Researcher: The target is fluoroacetyl-CoA thioesterase from Bacteroidota: MKKQLTTGIRGELSIIVTEKDTAARYGSGLIEVFATPAMIGLMEATAQQSVMSHLPPGSITLGTEVNIKHLKATPIGKKVICYSELKVVDGRRLEFSVQAFDEEGEIGCGTHTRFIVDKEKFINKLNTGK

The starting antibody Fv, with heavy (HC) and light (LC) chains each numbered sequentially, is: VH: QVQLQESGPGLVKPSETLSLTCTVSGFSISEDKWHWVRQAPGKGLEWLGVIDDKGNSKYNTPFTSRLTISVDTSKNQFSLKLSSVTAADTAVYYCARQEVLILSHWGQGTLVTVSS VL: EIVLTQSPDFQSVTPKEKVTITCRASQSVYNELHWYQQKPDQSPKLLIKHAFYPASGIPSRFSGSGSGTDFTLTINSLEAEDAATYYCQQSKSKPWTFGQGTKLEIK

The predicted pose of the binder on its target:
């Protein structure tokens, strides 16, 4: 039986915040705390990985929209866990809810949209300018 | 390979101070938060409090006047002192590791009996 | 303080039956509700985290559902080793609190 791409699929990833993940390193801020763009990267990875085994052979997803709030600062050395849930399947368009926590509570939440594409076809179009 | 082990006297006289130590191995105590939870015989779980590696603590409301949780990062240990104990404080005492917002690792528990 | 009330307190069950345990919170905890299993003479063991997510190594017969104030732990086909006491626990606010427990026994 093939796995179906259906709403309710959930993902989970965790990281420990390092210097590479900070606002100061990203240039998006001046303080050595977990950067908003790094949290977004974690959220995208969580959503992307959660559906990987449910896609047609040779397919991937590409991120097209993020709409999130970054609610609290997280220092270097602290663990962050991110959850995703597939909320909408509309043809090739996938919409996820995403939420992240540190040791003190919720640090971010929102939505993320991805599109299913054939990997080889997409790369070929990039290479040919078509 | 993270392991937590409670140690301390199993018998404490009424009105005295119950004192326990949790030794953490396989993980640095400076990286997470650390909890004490107890369970009276035949009863449910009761959260006592939490401490971080900087010594910041929070205690459950009934225990705020009697409970002290402390941390010793050089020994990779944290401890509990509960003063003025009565028979109602007889319980199995557990130490536990908070990973993000869950109690992921628990010690074996140690029974402390309060009796004359 | 957030009070968690479990139902039932005790249930005698037959192997292979579906078992449902509920946990009701006195105020919303969103999805910050976790389930623990405690077998006789053992420490509690994390079973379900954040209402839905099984901990590593937990058999697929265990599942969690709910949000806000009403949560459910389901065991789809009970096995003899599932005889234990089950606790819900909230991490939304301190003090952290546990439900009073649900004891399952095998007939």
């Amino acid at each position: 039986m093939k796995k179906q791409l259906t709403t309710g699929i959930r993902g989970e990833l965790s990281i420990i915040v390092t210097e590479k993940d900070t606002a100061a390193r990203y240039g998006s801020g001046l303080i050595e705390v977990f950067a908003t763009p790094a949290m977004i990267g974690l959220m995208e990875a969580t959503a992307q990985q959660s559906v990987m085994s449910h896609l047609p052979p040779g397919s991937i997803t590409l991120g097209t929209e993020v709409n999130i709030k970054h609610l609290k600062a997280t220092p270097i050395g602290k663990k962050v866990i991110c959850y995703s849930e597939l909320k909408v399947v509309d043809g090739r368009r996938l919409e996820f809810s995403v939420q992240a926590f540190d040791e003190e509570g919720e640090i971010g939440c929102g939505t993320h949209t991805r599109f299913i594409v054939d990997k080889e076809k997409f790369i070929n179009k990039l290479n040919t300018g078509k | 390979q993270v392991q937590l082990q409670e140690s301390g006297p199993g018998l404490v006289k009424p009105s005295e101070t119950l004192s326990l130590t949790c030794t953490v191995s396989g993980f640095s105590i400076s990286e997470d938060k650390w909890h004490w939870v107890r369970q009276a015989p035949g009863k449910g779980l009761e959260w006592l409090g939490v401490i971080d590696d900087k010594g910041n603590s929070k205690y459950n409301t009934p225990f705020t006047s009697r409970l002290t949780i402390s941390v010793d990062t050089s020994k990779n240990q944290f401890s509990l002192k509960l003063s003025s104990v009565t028979a109602a404080d007889t319980a199995v005492y557990y130490c536990a590791r908070q990973e993000v917002l869950i109690l992921s690792h628990w010690g074996q528990g140690t029974l402390v009996t309060v009796s004359s | 303080e957030i009070v968690l009330t479990q139902s039932p307190d005790f249930q005698s069950v037959t192997p292979k039956e579906k078992v449902t345990i509920t946990c009701r919170a006195s105020q919303s905890v969103y999805n910050e509700l976790h389930w623990y299993q405690q077998k006789p003479d053992q420490s509690p063991k994390l079973l379900i985290k954040h209402a839905f997510y099984p901990a590593s190594g937990i058999p697929s017969r265990f599942s969690g559902s709910g949000s806000g104030t009403d949560f459910t732990l389901t065991i789809n086909s009970l096995e003899a080793e599932d005889a234990a006491t089950y606790y819900c626990q909230q991490s939304k606010s301190k003090p952290w609190t546990f439900g009073q427990g649900t004891k399952l026994e095998i007939k």

Modeller: All structures and binding outcomes here are computed predictions, not measurements.

Researcher: In the first trial, which way does HC Lys33→Asn/LC Phe52→Glu move binding?

Modeller: Predicted binding deteriorates sharply. In the starting design, HC Lys33 in CDR-H1 forms a salt bridge with target Glu104, and LC Phe52 in CDR-L2 rests against target Arg10. The variant cannot be placed reliably, and neither replacement can be blamed separately.

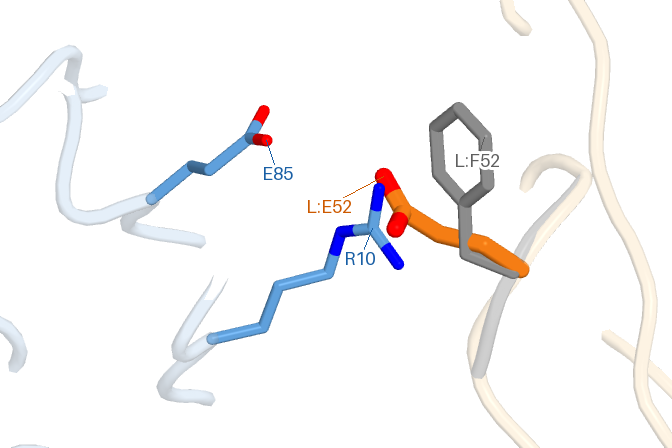
LC Phe52→Glu near target Arg10 and Glu85, overlaid on the earlier pose, with the old side chain gray, the new orange and target residues blue. The close-ups each come from a single predicted structure, whose polar contacts are dashed; the description keeps to bonds found in a majority of the models.

Researcher: Is LC Phe52→Ser an improvement over the starting design?

Modeller: Yes, a predicted improvement, and it becomes the parent sequence. Serine only grazes target Arg10, so the ring's packing there seems dispensable, though the contacts don't explain the gain.

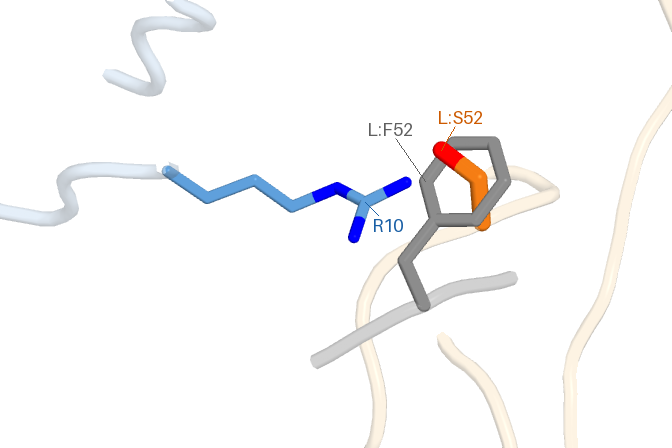
LC Phe52→Ser beside target Arg10.

Researcher: True or false: HC Gln98→Phe/Glu99→Leu binds about as well as the parent sequence?

Modeller: False; it is predicted to bind far worse. In CDR-H3, HC Gln98 hydrogen-bonds to the backbone of target Glu103, and HC Glu99 pairs with target Lys79. Hydrophobic side chains can supply neither interaction, which may be why no dependable pose emerges.

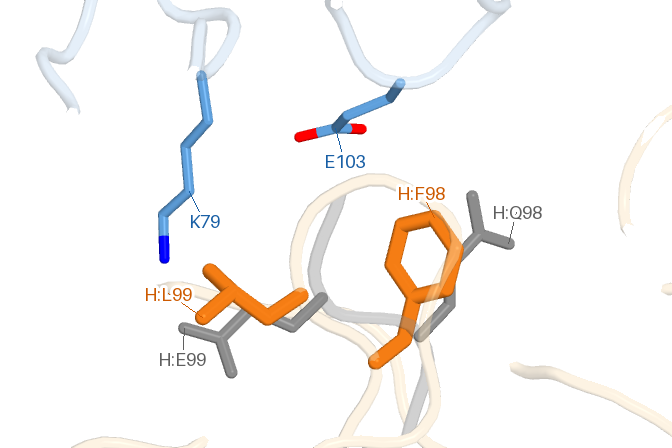
HC Gln98→Phe/Glu99→Leu with target Lys79 and Glu103.

Researcher: Does HC Gln98→Tyr alone make a stronger or weaker binder?

Modeller: Much weaker in the prediction, again without a trustworthy pose. Tyrosine can form hydrogen bonds, but its bulky ring probably cannot reproduce glutamine's approach to the backbone of target Glu103.

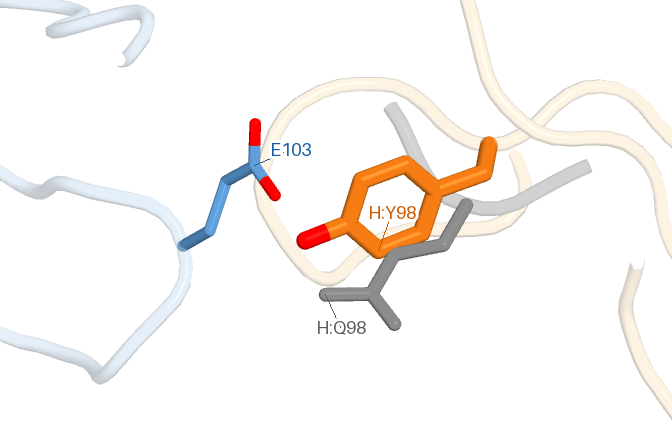
HC Gln98→Tyr beside target Glu103.

Researcher: Where does LC Tyr30→Lys land relative to the parent sequence?

Modeller: Far above it in predicted binding, so it is carried forward. This CDR-L1 tyrosine has no stable partner, whereas lysine forms a salt bridge with target Glu106, plausibly exploiting an acidic loop. Elsewhere, HC Lys33 gains packing against target Glu103, and LC Tyr53 a hydrogen bond to the backbone of target Ser84.

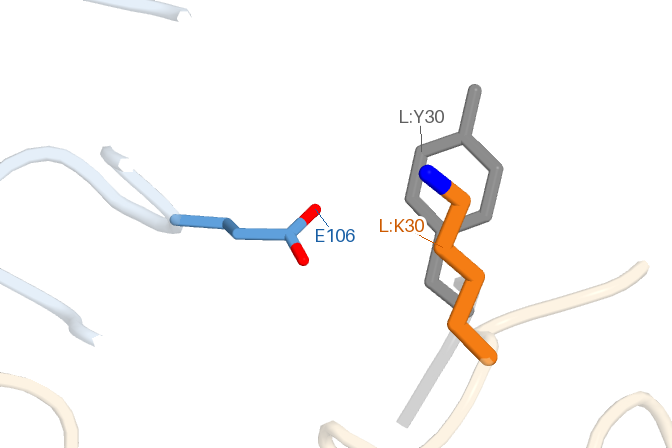
LC Tyr30→Lys beside target Glu106.

Researcher: Is the binder improved by LC Asn31→Pro, next door?

Modeller: It appears not; modelled binding worsens. A hydrogen bond to target Gln99 gives way to packing against target Phe101. The LC Lys30 salt bridge and HC Lys33 packing also disappear, perhaps because proline constrains CDR-L1 and alters the fit.

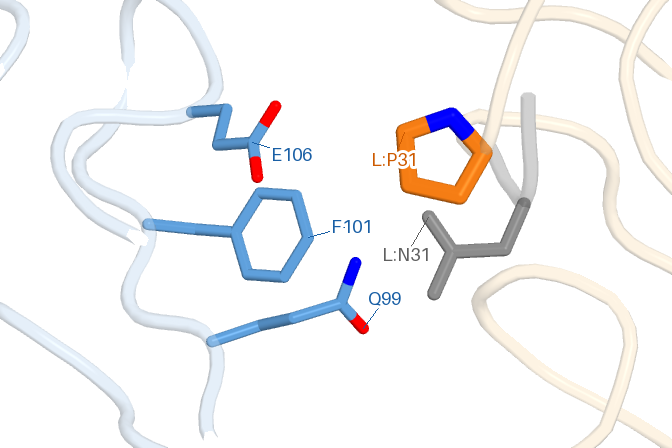
LC Asn31→Pro with target Gln99, Phe101 and Glu106.

Researcher: How does binding change with LC Tyr53→Asp?

Modeller: It is predicted to deteriorate. This CDR-L2 tyrosine lies against target Arg10 and Tyr83 while bonding to the Ser84 backbone. Aspartate keeps only the Arg10 contact and brings negative charge near target Glu12, so lost packing and repulsion may both contribute.

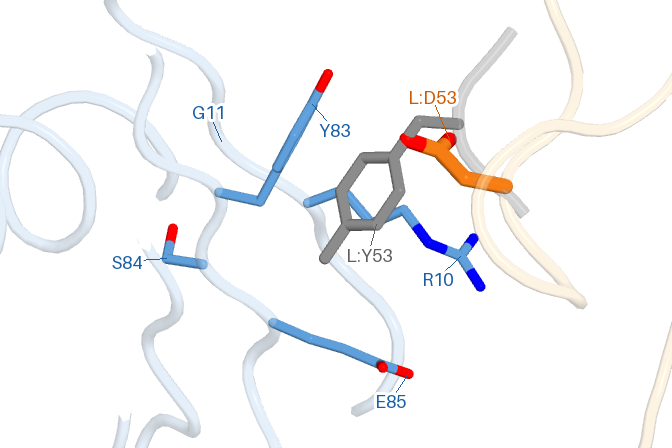
LC Tyr53→Asp with target Arg10, Gly11, Tyr83, Ser84 and Glu85.

Researcher: Is LC Tyr53→Leu an improvement over the parent sequence?

Modeller: No, it is computed to be on par, so tyrosine stays. Leucine retains contact with target Tyr83, suggesting that hydrophobic packing matters here. However, the pose shifts: HC Lys33 switches its salt bridge from target Glu104 to Glu103, and HC Asp32 pairs with target Lys79, so compensation is possible.

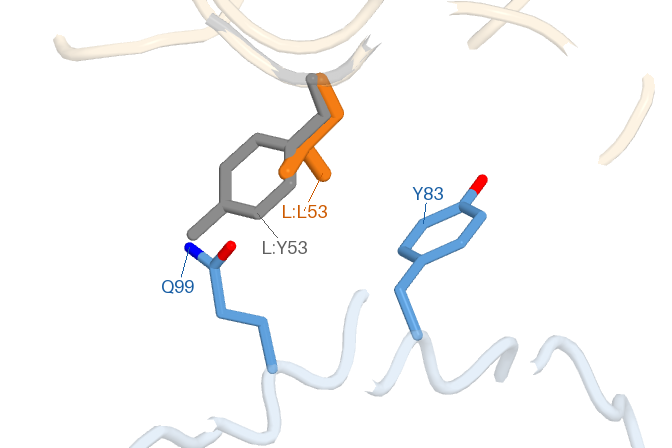
LC Tyr53→Leu near target Tyr83 and Gln99, with the old binder overlaid on the new pose.

Researcher: True or false: HC Lys33→Arg leaves binding about the same?

Modeller: True, as predicted, and lysine stays. Arginine preserves the salt bridge to target Glu104 and the packing against Glu103. It adds a hydrogen bond to the Glu103 backbone, without evident benefit.

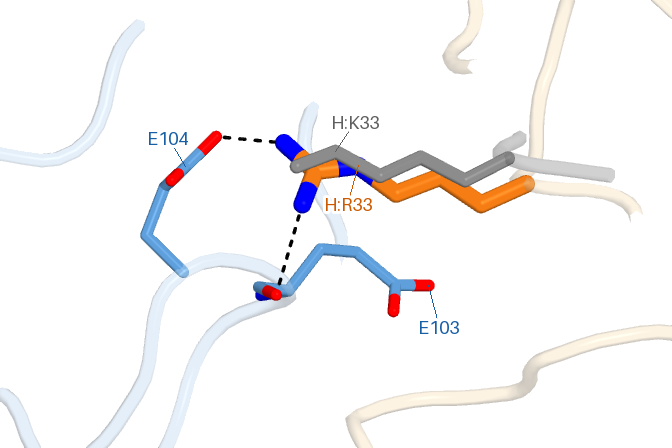
HC Lys33→Arg with target Glu103 and Glu104.

Researcher: Is HC Lys33→Tyr/LC Lys49→Pro stronger or weaker?

Modeller: Much weaker by prediction, with no reliable placement. Both lysines form salt bridges in the parent sequence, HC Lys33 with target Glu104 and framework residue LC Lys49 with target Glu12. Proline might also distort the framework, but these effects cannot be separated.

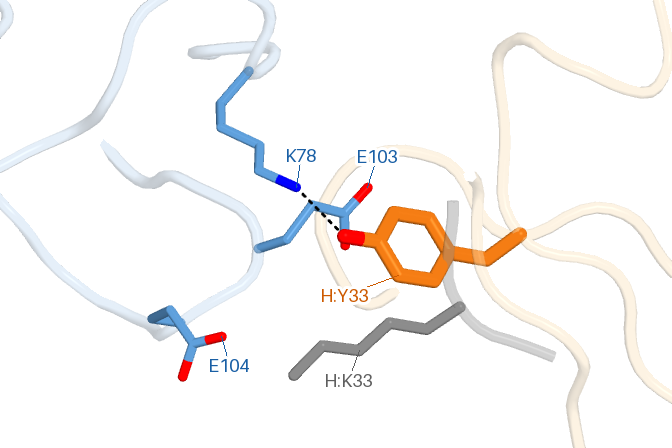
HC Lys33→Tyr with target Lys78, Glu103 and Glu104.

Researcher: Where does HC Lys33→Met land?

Modeller: Below the parent sequence in modelled binding. Methionine is long and flexible like lysine, yet holds neither target Glu103 nor Glu104, suggesting that the charge matters. LC Asn31 also loses its bond to target Gln99.

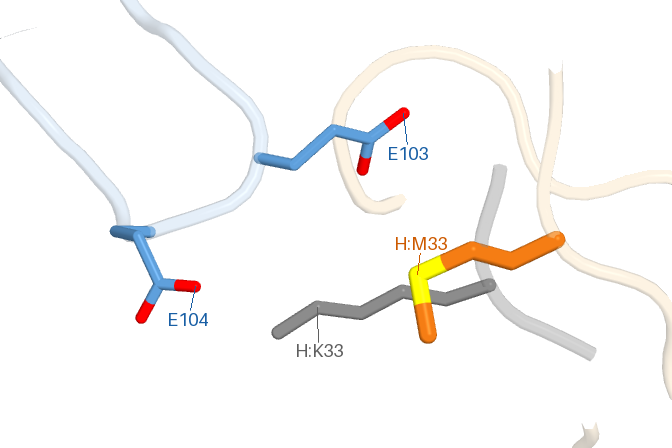
HC Lys33→Met with target Glu103 and Glu104.

Researcher: Is the binder improved by HC Lys33→Gly/Asp53→Tyr?

Modeller: It appears not; predicted binding worsens greatly. Glycine gives up lysine's hold on the acidic loop. HC Asp53 in CDR-H2 just brushes target Lys78, and tyrosine finds no lasting partner. The LC Lys30 salt bridge goes too, though each replacement's share is unclear.

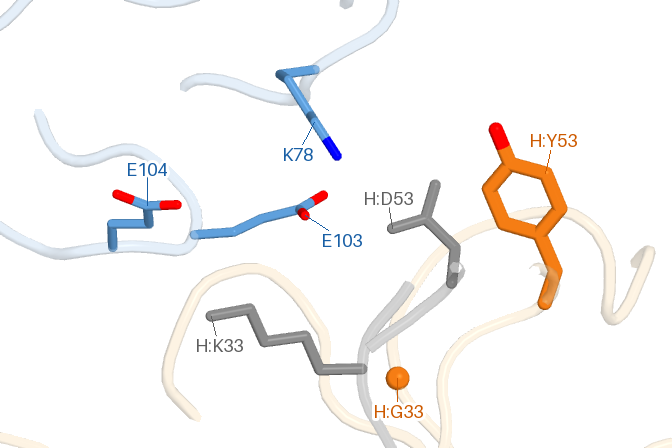
HC Lys33→Gly/Asp53→Tyr with target Lys78, Glu103 and Glu104.

Researcher: Which way does HC Lys33→Asn move binding on its own?

Modeller: Steeply downward in the prediction. Short, neutral asparagine loses the contacts with target Glu103 and Glu104. This replacement could therefore account for the first trial's result, although the parent sequence differs.

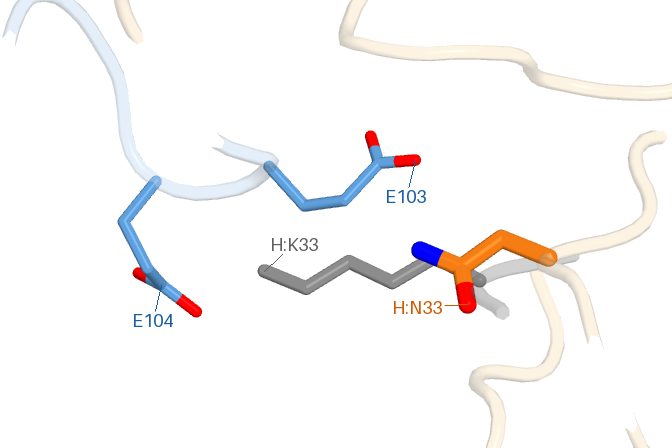
HC Lys33→Asn with target Glu103 and Glu104.

Researcher: Is HC Val100→Asn/LC Asn31→Asp an improvement?

Modeller: No, it's a large predicted step backward. HC Val100 in CDR-H3 nestles among target Lys79, Ile81, Phe101 and Asp102, while asparagine keeps only Ile81. LC Asp31 still bonds to target Gln99 and touches Phe101, but sits near negatively charged Glu106. Poorer packing, repulsion or both could be responsible.

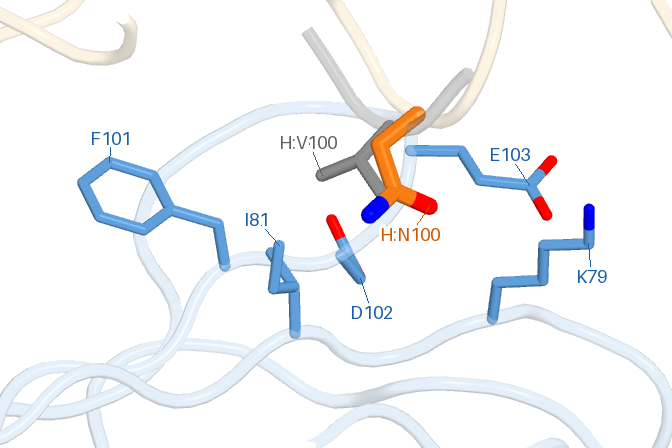
HC Val100→Asn with target Lys79, Ile81, Phe101, Asp102 and Glu103.

Researcher: True or false: LC Glu32→Ala and the parent sequence bind about equally?

Modeller: False; the variant is expected to bind far worse. This CDR-L1 glutamate leans against target Phe101, which alanine seems too short to reach. The effect spreads, with HC Leu101 also leaving that ring and HC Gln98 losing its bond to the target backbone.

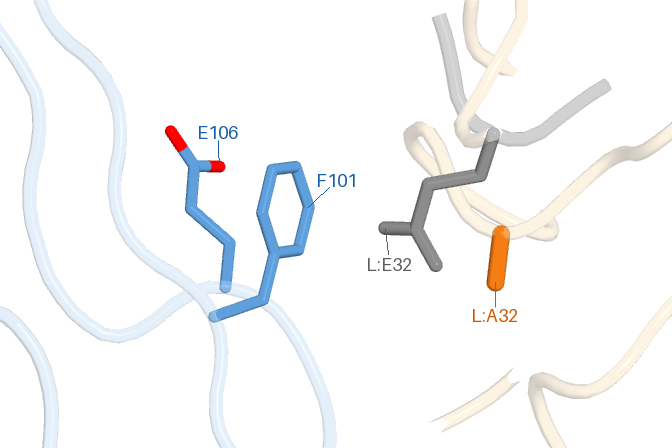
LC Glu32→Ala with target Phe101 and Glu106.

Researcher: Does HC Ser57→Ala/Leu101→His make a stronger or weaker binder?

Modeller: Stronger, by prediction, and both replacements are kept. HC Leu101 in CDR-H3 touches target Phe101 and Gly105. Histidine keeps the Phe101 contact and both packs against and hydrogen-bonds to target Tyr83, as a polar ring can. LC His50 also gains a bond to target Gln99. HC position 57 in CDR-H2 has no persistent contact either way, so histidine is the likelier contributor, but no trial isolates it.

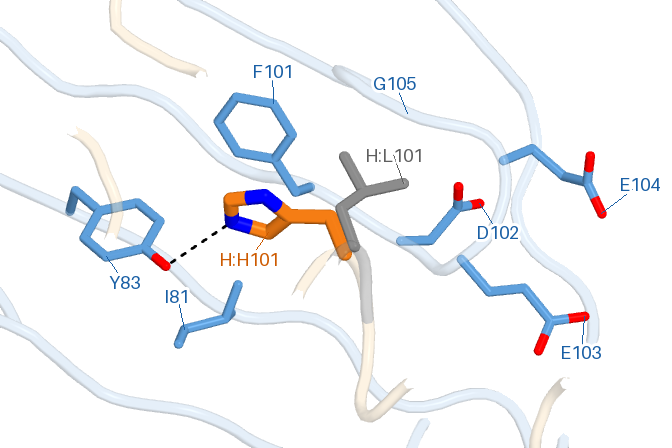
HC Leu101→His with target Ile81, Tyr83 and Phe101 through Gly105.

Researcher: Which design is best overall?

Modeller: The one carrying HC Ser57→Ala/Leu101→His and LC Tyr30→Lys/Phe52→Ser. It is predicted to bind far better than the start, with moderate confidence in the modelled interface.

Its sequence is: VH: QVQLQESGPGLVKPSETLSLTCTVSGFSISEDKWHWVRQAPGKGLEWLGVIDDKGNAKYNTPFTSRLTISVDTSKNQFSLKLSSVTAADTAVYYCARQEVHILSHWGQGTLVTVSS VL: EIVLTQSPDFQSVTPKEKVTITCRASQSVKNELHWYQQKPDQSPKLLIKHASYPASGIPSRFSGSGSGTDFTLTINSLEAEDAATYYCQQSKSKPWTFGQGTKLEIK

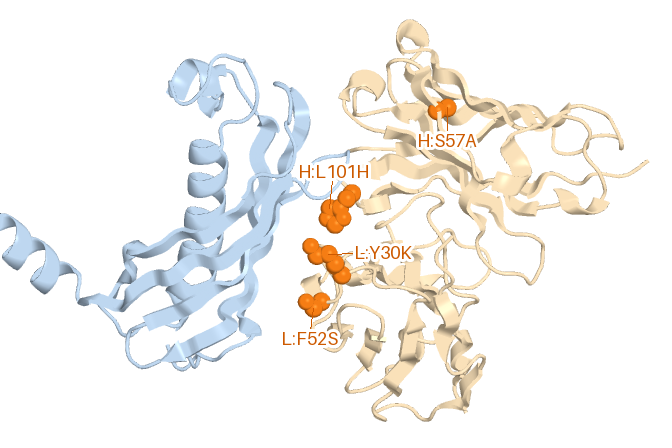
The final complex, with the target pale blue, the binder pale orange and side chains that differ from the start as orange spheres.

Researcher: What does this target want from a binder?

Modeller: The predictions favor positive charge facing its acidic loop: lysine or arginine at HC 33 for target Glu104, and lysine at LC 30 for target Glu106. The salt bridges from LC Lys49 and HC Glu99 look worth keeping, though neither is tested alone.

On the target strands around Ile81, Tyr83 and Phe101, they favor close packing: glutamate over alanine at LC 32, and tyrosine or leucine at LC 53. Paired replacements also point to valine at HC 100 and histidine at HC 101. Hydrogen-bonding amides suit HC 98 and LC 31, and small serine is preferred to phenylalanine at LC 52.

They disfavor neutral residues at HC 33, aromatic rings at HC 98, proline at LC 31, and aspartate near target glutamates, at LC 53 and possibly LC 31.